# Designing a minibinder against a bacterial enoyl-CoA hydratase

An exposed β-strand edge poses a chemical problem: a partner that displaces its water must replace the lost hydrogen bonds while also fitting the surrounding side chains. On this bacterial enoyl-CoA hydratase, such an edge lay among helices bearing both hydrophobic and charged residues. Nothing here was measured; every structure and outcome is a computed prediction.

Target sequence: MPAAKLGLGYGYGGVQQLVGLVGSAWASEILFSARRLSHDEALAIGLVNRVVPVADLEATVKELAGTIAANAPLTVTACKAAIREARKDPAQRDLERVSRLVEACFRSEDYKEGQAAFMAKRPARFQGR

Starting binder, 89 residues: NSYEKDKDTGAGHIFLTEDNTIGILSLYMDEDGRLQAPYAKVPLNATQEEIDEAMKKGKEKAKKEREKYPDLTHQEAVLRVFDELAKEQ

Predicted structure:
Amino acid sequence: MPAAKLGLGYGYGGVQQLVGLVGSAWASEILFSARRLSHDEALAIGLVNRVVPVADLEATVKELAGTIAANAPLTVTACKAAIREARKDPAQRDLERVSRLVEACFRSEDYKEGQAAFMAKRPARFQGR
Amino acid sequence: NSYEKDKDTGAGHIFLTEDNTIGILSLYMDEDGRLQAPYAKVPLNATQEEIDEAMKKGKEKAKKEREKYPDLTHQEAVLRVFDELAKEQ
């Protein structure tokens, strides 16, 4: 049951994340109205990444997750941290942490493996370290 | 009209998590016109087998939660994932 129809409040953290996905105008409409969206509307406003035929749904999300899982974990982690900080007000950003995560990528065993695999024309095998 | 189109399609989203994981939300309408929202979380270096298993578990959990939360909306499904991620710290 949507919170607005029950007289409940949403936690700030969830609202902040929603605004990051869809912007304040769409977050306002969907939270204030508590209305049902269609799949196509959710895609158009940025609430979801993909809309596909239902028969293809599991394969589509599995393929995307698999693609991400095959990439270097330290790099994905550094990207996640940077994206999170980019959504904060400038005064609240911890850019030194982001820099440390990026530096860890350059010093990683995975970076050496990525370079070696590229030179050898083979798939890279990342270990998260 | 969007209700009838939603039975023929599904929506997927990959979530920004705070740990070394990938969050996967799948949204589709069941035969009763109710939104199902299985959620799975796997390590960044997950194998295809681990992804498959996590998604299967997410579907089973979503079926159980459907009985508890029969009027799920897209925004509620997404907000619940955000709430779950915040509790995992």

The binder's first strand paired with target N49 to V52. Its second strand and second helix covered target L57 to A69, a loop met target K80 and R84, and its third helix lay near target L18 and L37. Each step made substitutions in the best binder so far, called the reference, and was compared with it.

## Step 1. G10T and H74V

G10T with H74V made predicted binding much weaker. Binder T10 kept the strand pairing with target V52 and added contacts with V54 and L57. In the third helix, binder H74 had hydrogen-bonded to target H39 and the L37 backbone, which valine's side chain cannot do. That loss was the likelier cause, though neither substitution was tried alone.

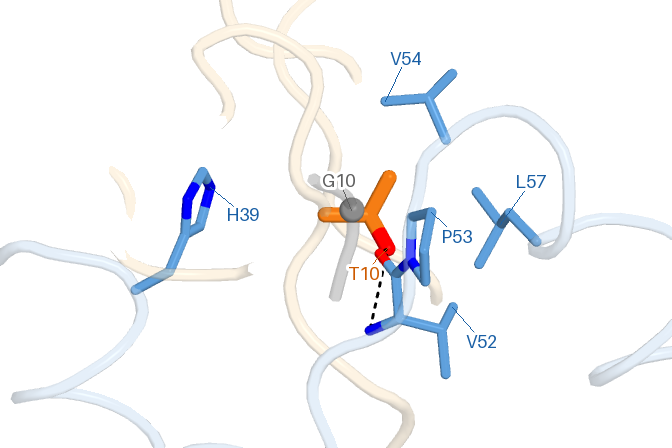
G10T near target V52, V54 and L57, with the old side chain gray, the new one orange and target residues blue. Each close-up shows one of several predicted models, with close polar atoms joined by dashes; the text counts only contacts that most of the models share.

## Step 2. T9V

Predicted affinity was lower with T9V, in the first strand. Valine still touched target V51 and V52, but the binder's backbone hydrogen bond to target H39 disappeared. Since valine nearly matches threonine in shape, a small change in backbone placement may have been responsible.

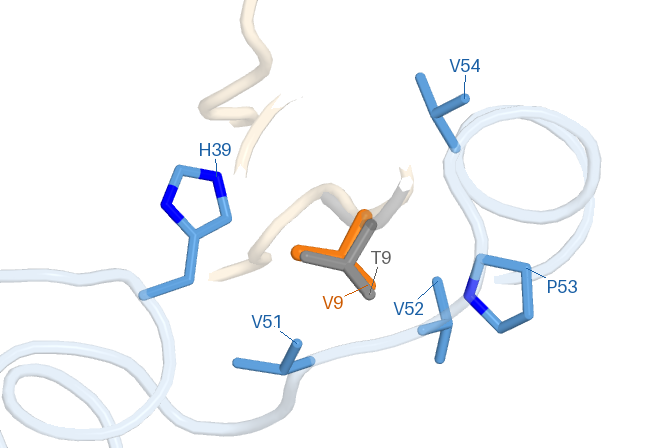
T9V beside target H39, V51 and V52.

## Step 3. L16M and V78S

Together, L16M and V78S weakened predicted binding. In the binder's loop, methionine retained leucine's contacts with target K80 and R84 and reached I83. In the third helix, the small, polar serine gave up valine's contact with target L47, plausibly the costlier change.

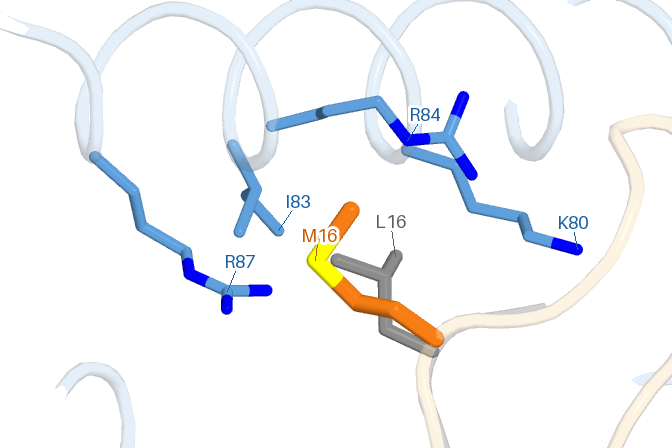
L16M near target K80, I83 and R84.

## Step 4. G12P and H13F

With G12P and H13F, predicted affinity was far lower, and the complex could not be modelled reliably. Binder G12 had paired with the backbone of target N49 and R50, while H13 hydrogen-bonded to N49. Proline lacks an amide hydrogen and phenylalanine a polar side chain, so either could have disrupted the strand's attachment.

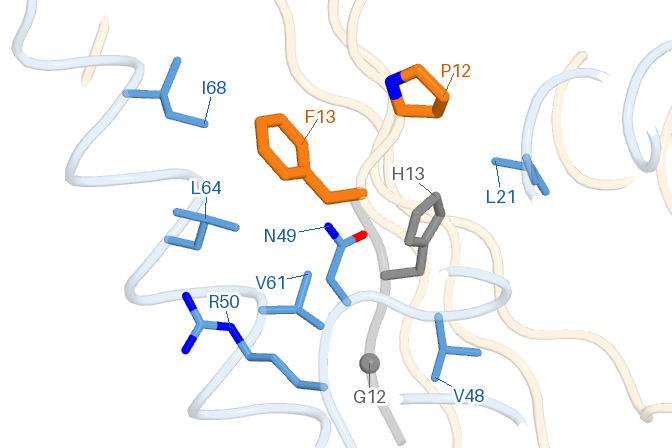
G12P and H13F near target V48, N49 and R50.

## Step 5. A11S and I14L

A11S and I14L gave stronger predicted binding, and this design became the reference. Binder S11 kept alanine's contacts with target H39 and V48, touched V51, and added a hydrogen bond to H39. Further along the strand, binder L14 retained the backbone bond to target N49 but rested against I68 instead of L64, which binder I24 now reached. Either the new hydrogen bond or the rearranged packing could have supplied the gain.

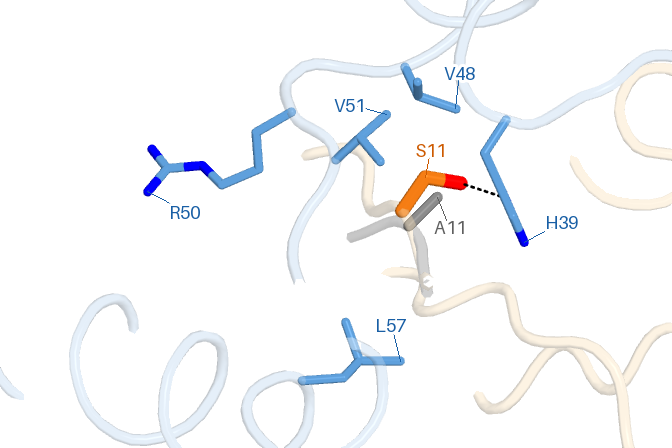
A11S beside target H39, V48 and V51.

## Step 6. F82K

F82K lowered predicted affinity. Lysine in the third helix still met target Q17 and L21, as phenylalanine had, but binder H13 lost contact with L21. A flexible, charged chain probably covered this partly hydrophobic patch less well than a ring.

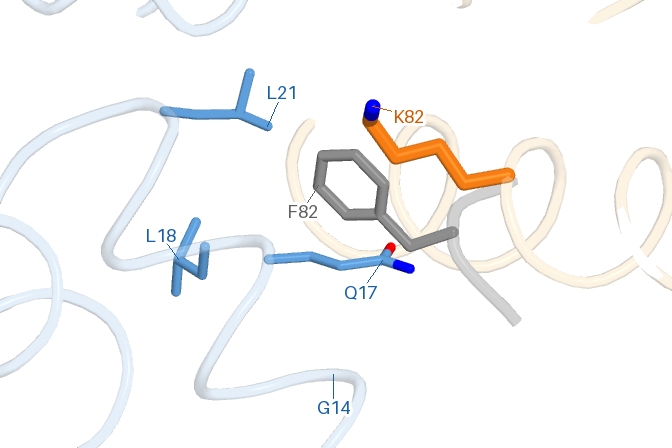
F82K near target Q17, L18 and L21.

## Step 7. D52K and F82Y

Predicted binding was essentially unchanged by D52K with F82Y, and the reference stayed. Tyrosine preserved the ring and its contacts with target Q17 and L21. The charge reversal in the second helix removed a salt bridge to target K62, suggesting that this bridge mattered little, unless tyrosine compensated.

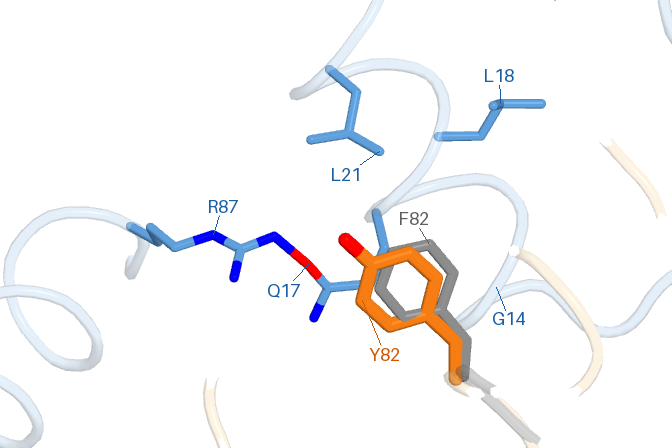
F82Y near target Q17, L18 and L21.

## Step 8. K7L and D71P

Predicted affinity fell sharply with K7L and D71P. Binder position 7, in the first helix, only grazed target V54 before and after, and loop position 71 remained marginal to target M1. Elsewhere, binder L16 lost contact with target R84. The local contacts did not explain so large a drop.

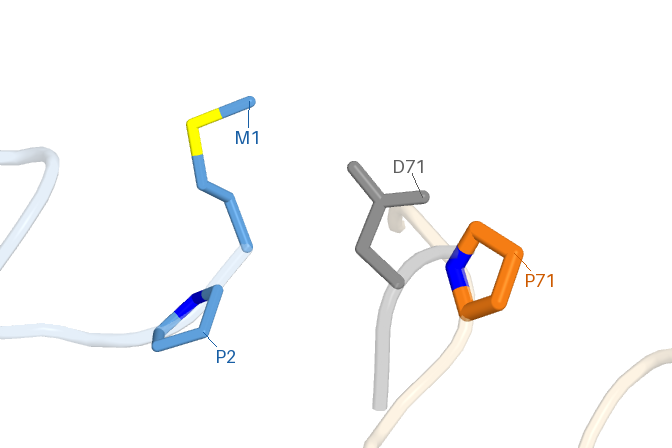
D71P near target M1 and P2.

## Step 9. Q48I and T73I

Q48I with T73I left predicted binding far weaker. In the second helix, isoleucine loosened glutamine's contact with target K62, while loop position 73 lost its faint contacts around target R36. Binder S11 also lost its hydrogen bond to target H39, hinting at an indirect disturbance of the strand.

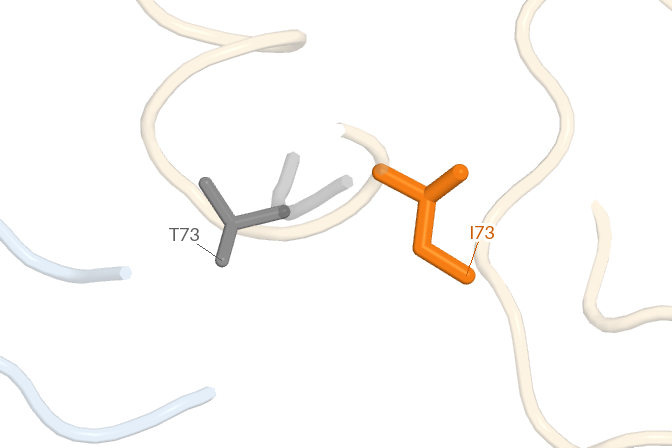
T73I, with the old binder overlaid on the new pose and no target residue close enough to draw.

## Step 10. E18F

E18F produced much lower predicted affinity. Glutamate in the binder's loop had formed a salt bridge with target R84, whereas phenylalanine merely brushed K80. The binder moved, and its D6 lost hold of target S38 and H39. The acidic side chain apparently helped anchor the whole arrangement.

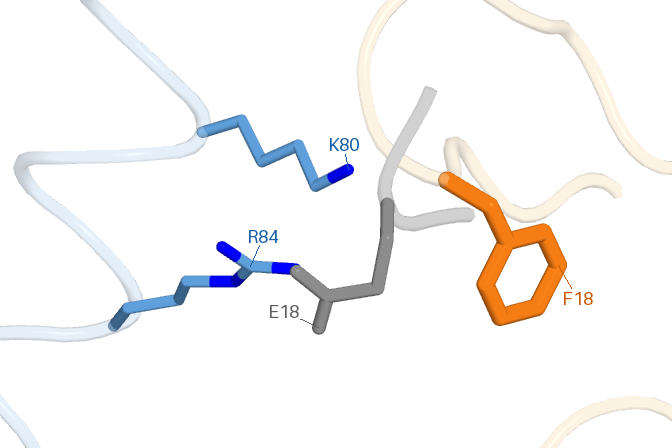
E18F near target K80 and R84.

## Step 11. L16V and E76S

Predicted binding weakened with L16V and E76S. The binder slid, taking position 16 from target K80, I83 and R84 to the strand edge at R50 and V52. Serine in the third helix also lost glutamate's hydrogen bond to target Y10. Either shorter side chain might have loosened the original placement.

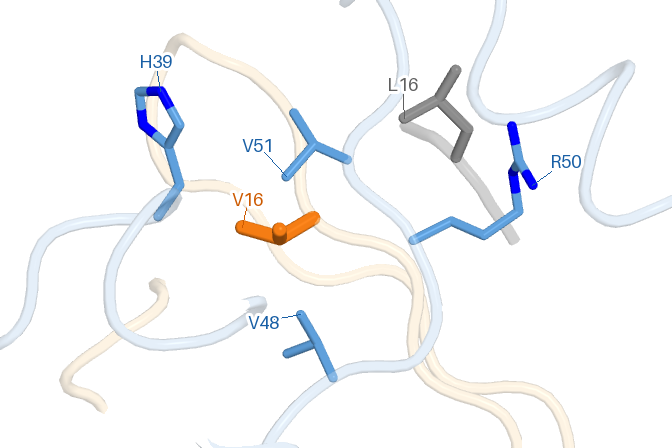
L16V near target H39, V48, R50 and V51, with the old binder overlaid on the new pose.

## Step 12. T9F and E18D

T9F and E18D left predicted affinity about level, so neither was kept. Binder F9 retained the backbone bond to target H39 and extended to P53. Binder D18, although shorter than glutamate, preserved the salt bridge to target R84, supporting the idea that charge mattered there more than length.

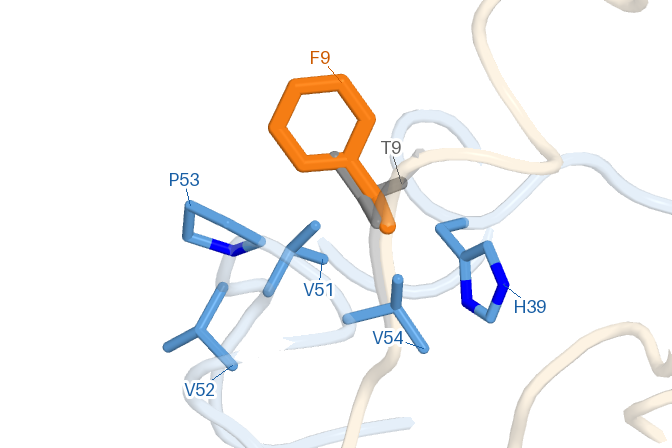
T9F beside target H39, V51, V52 and P53.

## Step 13. D19E

D19E made predicted binding much weaker. The binder's loop lost the backbone hydrogen bond from position 19 to target K80, and its H13 lost contacts with target L21 and L47. Charge was conserved, so the extra methylene may have upset a loop shape that aspartate supported.

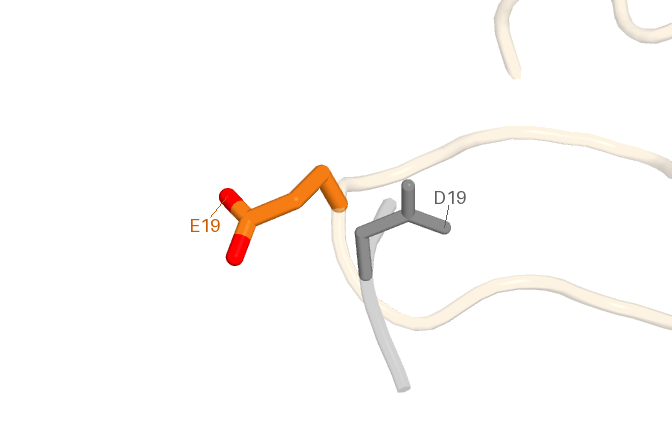
D19E, with no target residue close enough to draw.

## Step 14. D6S and L16F

Predicted affinity was far lower after D6S and L16F. Serine in the first helix lost aspartate's hydrogen bond to the target H39 backbone. Phenylalanine in the loop touched target I68 and K80 but left I83 and R84. Binder G12 also lost its pairing with target R50, suggesting that changes at the flanks had strained the central strand.

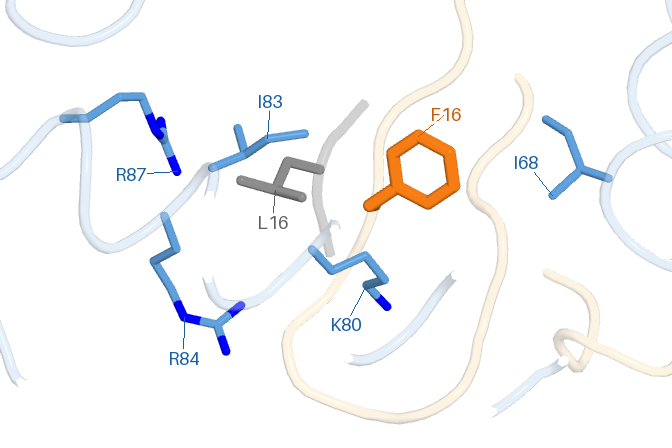
L16F near target I68, K80, I83 and R84.

## Step 15. N20G and Q75E

N20G with Q75E greatly weakened predicted binding. The binder adopted another orientation, and loop position 20 lost its slight contact with target T77 and K80. Binder Q75 had hydrogen-bonded to the backbone of target I30 and R35; E75 lay by A69 and A70 instead. Glutamate cannot donate to backbone carbonyls as glutamine can, a plausible cause, though glycine may also have loosened the loop.

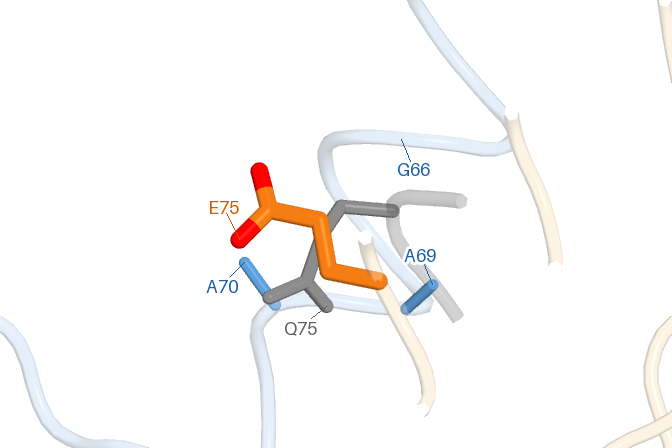
Q75E near target G66, A69 and A70, with the old binder overlaid on the new pose.

## Step 16. S11L and A46I

S11L and A46I lowered predicted affinity. The binder docked differently, moving position 11 from target H39, V48 and V51 to K80, I83 and R84, while loop position 46 lost a faint contact with target A69. Leucine was perhaps too large for a space that had accepted alanine and serine.

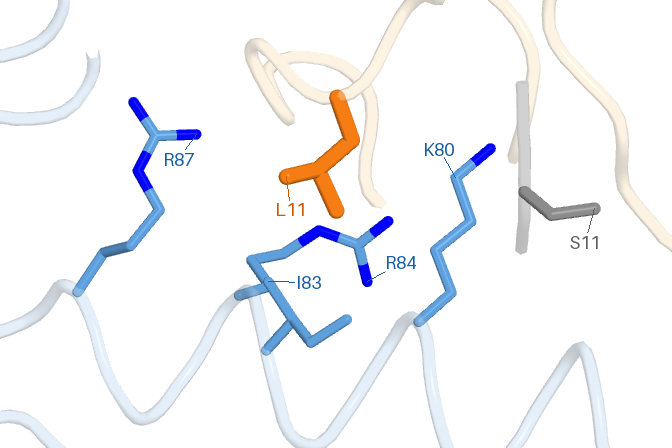
S11L near target K80, I83 and R84, with the old binder overlaid on the new pose.

## Step 17. T9F

T9F alone made no appreciable difference to predicted binding and was not kept. The ring again reached target P53, and the backbone bond to target H39 survived. Threonine's hydroxyl thus seemed dispensable, and the result with valine more likely reflected the lost backbone bond.

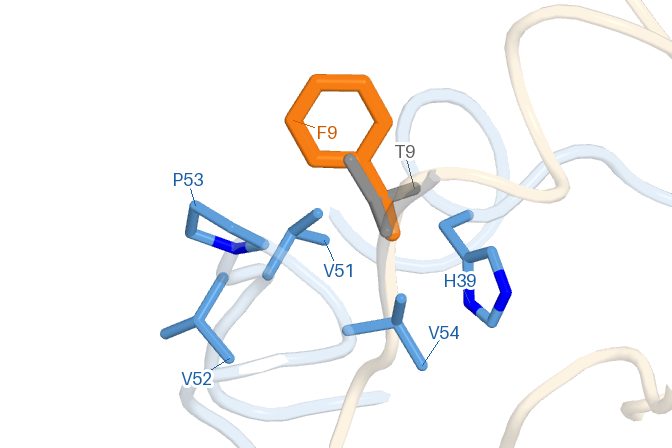
T9F near target H39, V51, V52 and P53.

## Step 18. G12I

G12I raised predicted affinity and was carried into the reference. Isoleucine kept glycine's backbone pairing with target N49 and R50 and added side-chain contacts with R50, L57, T60 and V61. A β-branched hydrophobic residue suits a strand, and this one probably filled space that glycine had left empty.

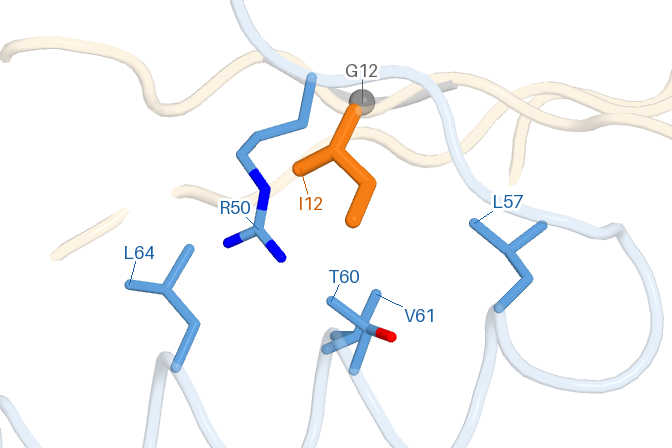
G12I among target R50, L57, T60 and V61.

## Step 19. N45H and E76M

Predicted binding held about steady with N45H and E76M, and the reference was retained. In a binder loop, histidine turned asparagine's glancing contacts into packing against target P73 and hydrogen bonds to the backbone of A69 and F126. Methionine gave up glutamate's hydrogen bond to target Y10. These changes may have cancelled, or each mattered little.

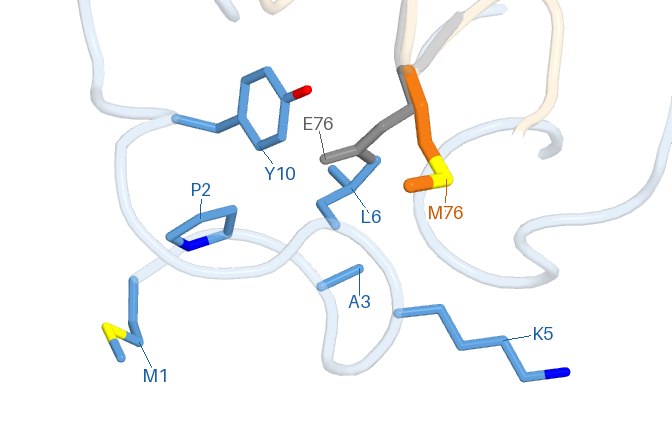
E76M near target A3, L6 and Y10.

## What the predictions favor

The best design came from step 18 and carried A11S, G12I and I14L. Its predicted binding was far stronger than that of the start, and its interface was modelled with confidence.

Final binder: NSYEKDKDTGSIHLFLTEDNTIGILSLYMDEDGRLQAPYAKVPLNATQEEIDEAMKKGKEKAKKEREKYPDLTHQEAVLRVFDELAKEQ

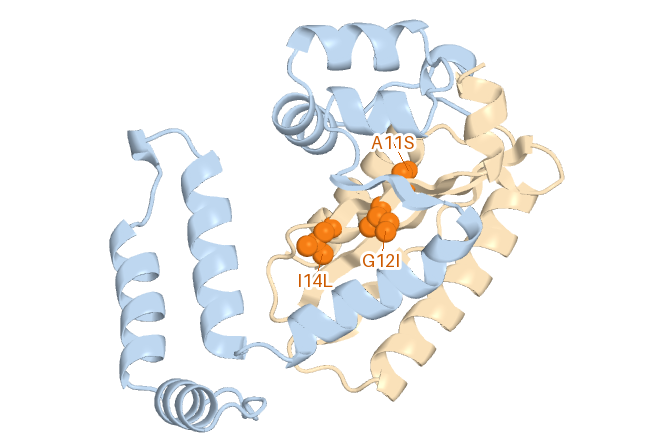
The final complex, with the target pale blue, the binder pale orange and side chains that differ from the start as orange spheres.

The predictions favored unbroken backbone pairing with target N49 to V52, with side chains matched to their surroundings: a small serine at binder position 11 beside target H39, isoleucine at 12 against target L57 and V61, and leucine at 14 against target I68. In the binder's loop, they favored leucine at 16, an acid at 18 facing target R84, and aspartate at 19. Its third helix appeared best served by hydrogen-bond donors at 74 and 75, a hydrophobic residue at 78 and an aromatic ring at 82.

The changes to avoid, several inferred only from paired substitutions, were proline in the pairing strand, bulk at binder position 11, lysine at 82, and loss of the polar anchors at 6, 18, 74 and 75. Extra contact at the rim brought no clear predicted gain; the clearest single gain came from adding hydrophobic packing beside the strand while preserving its backbone hydrogen bonds.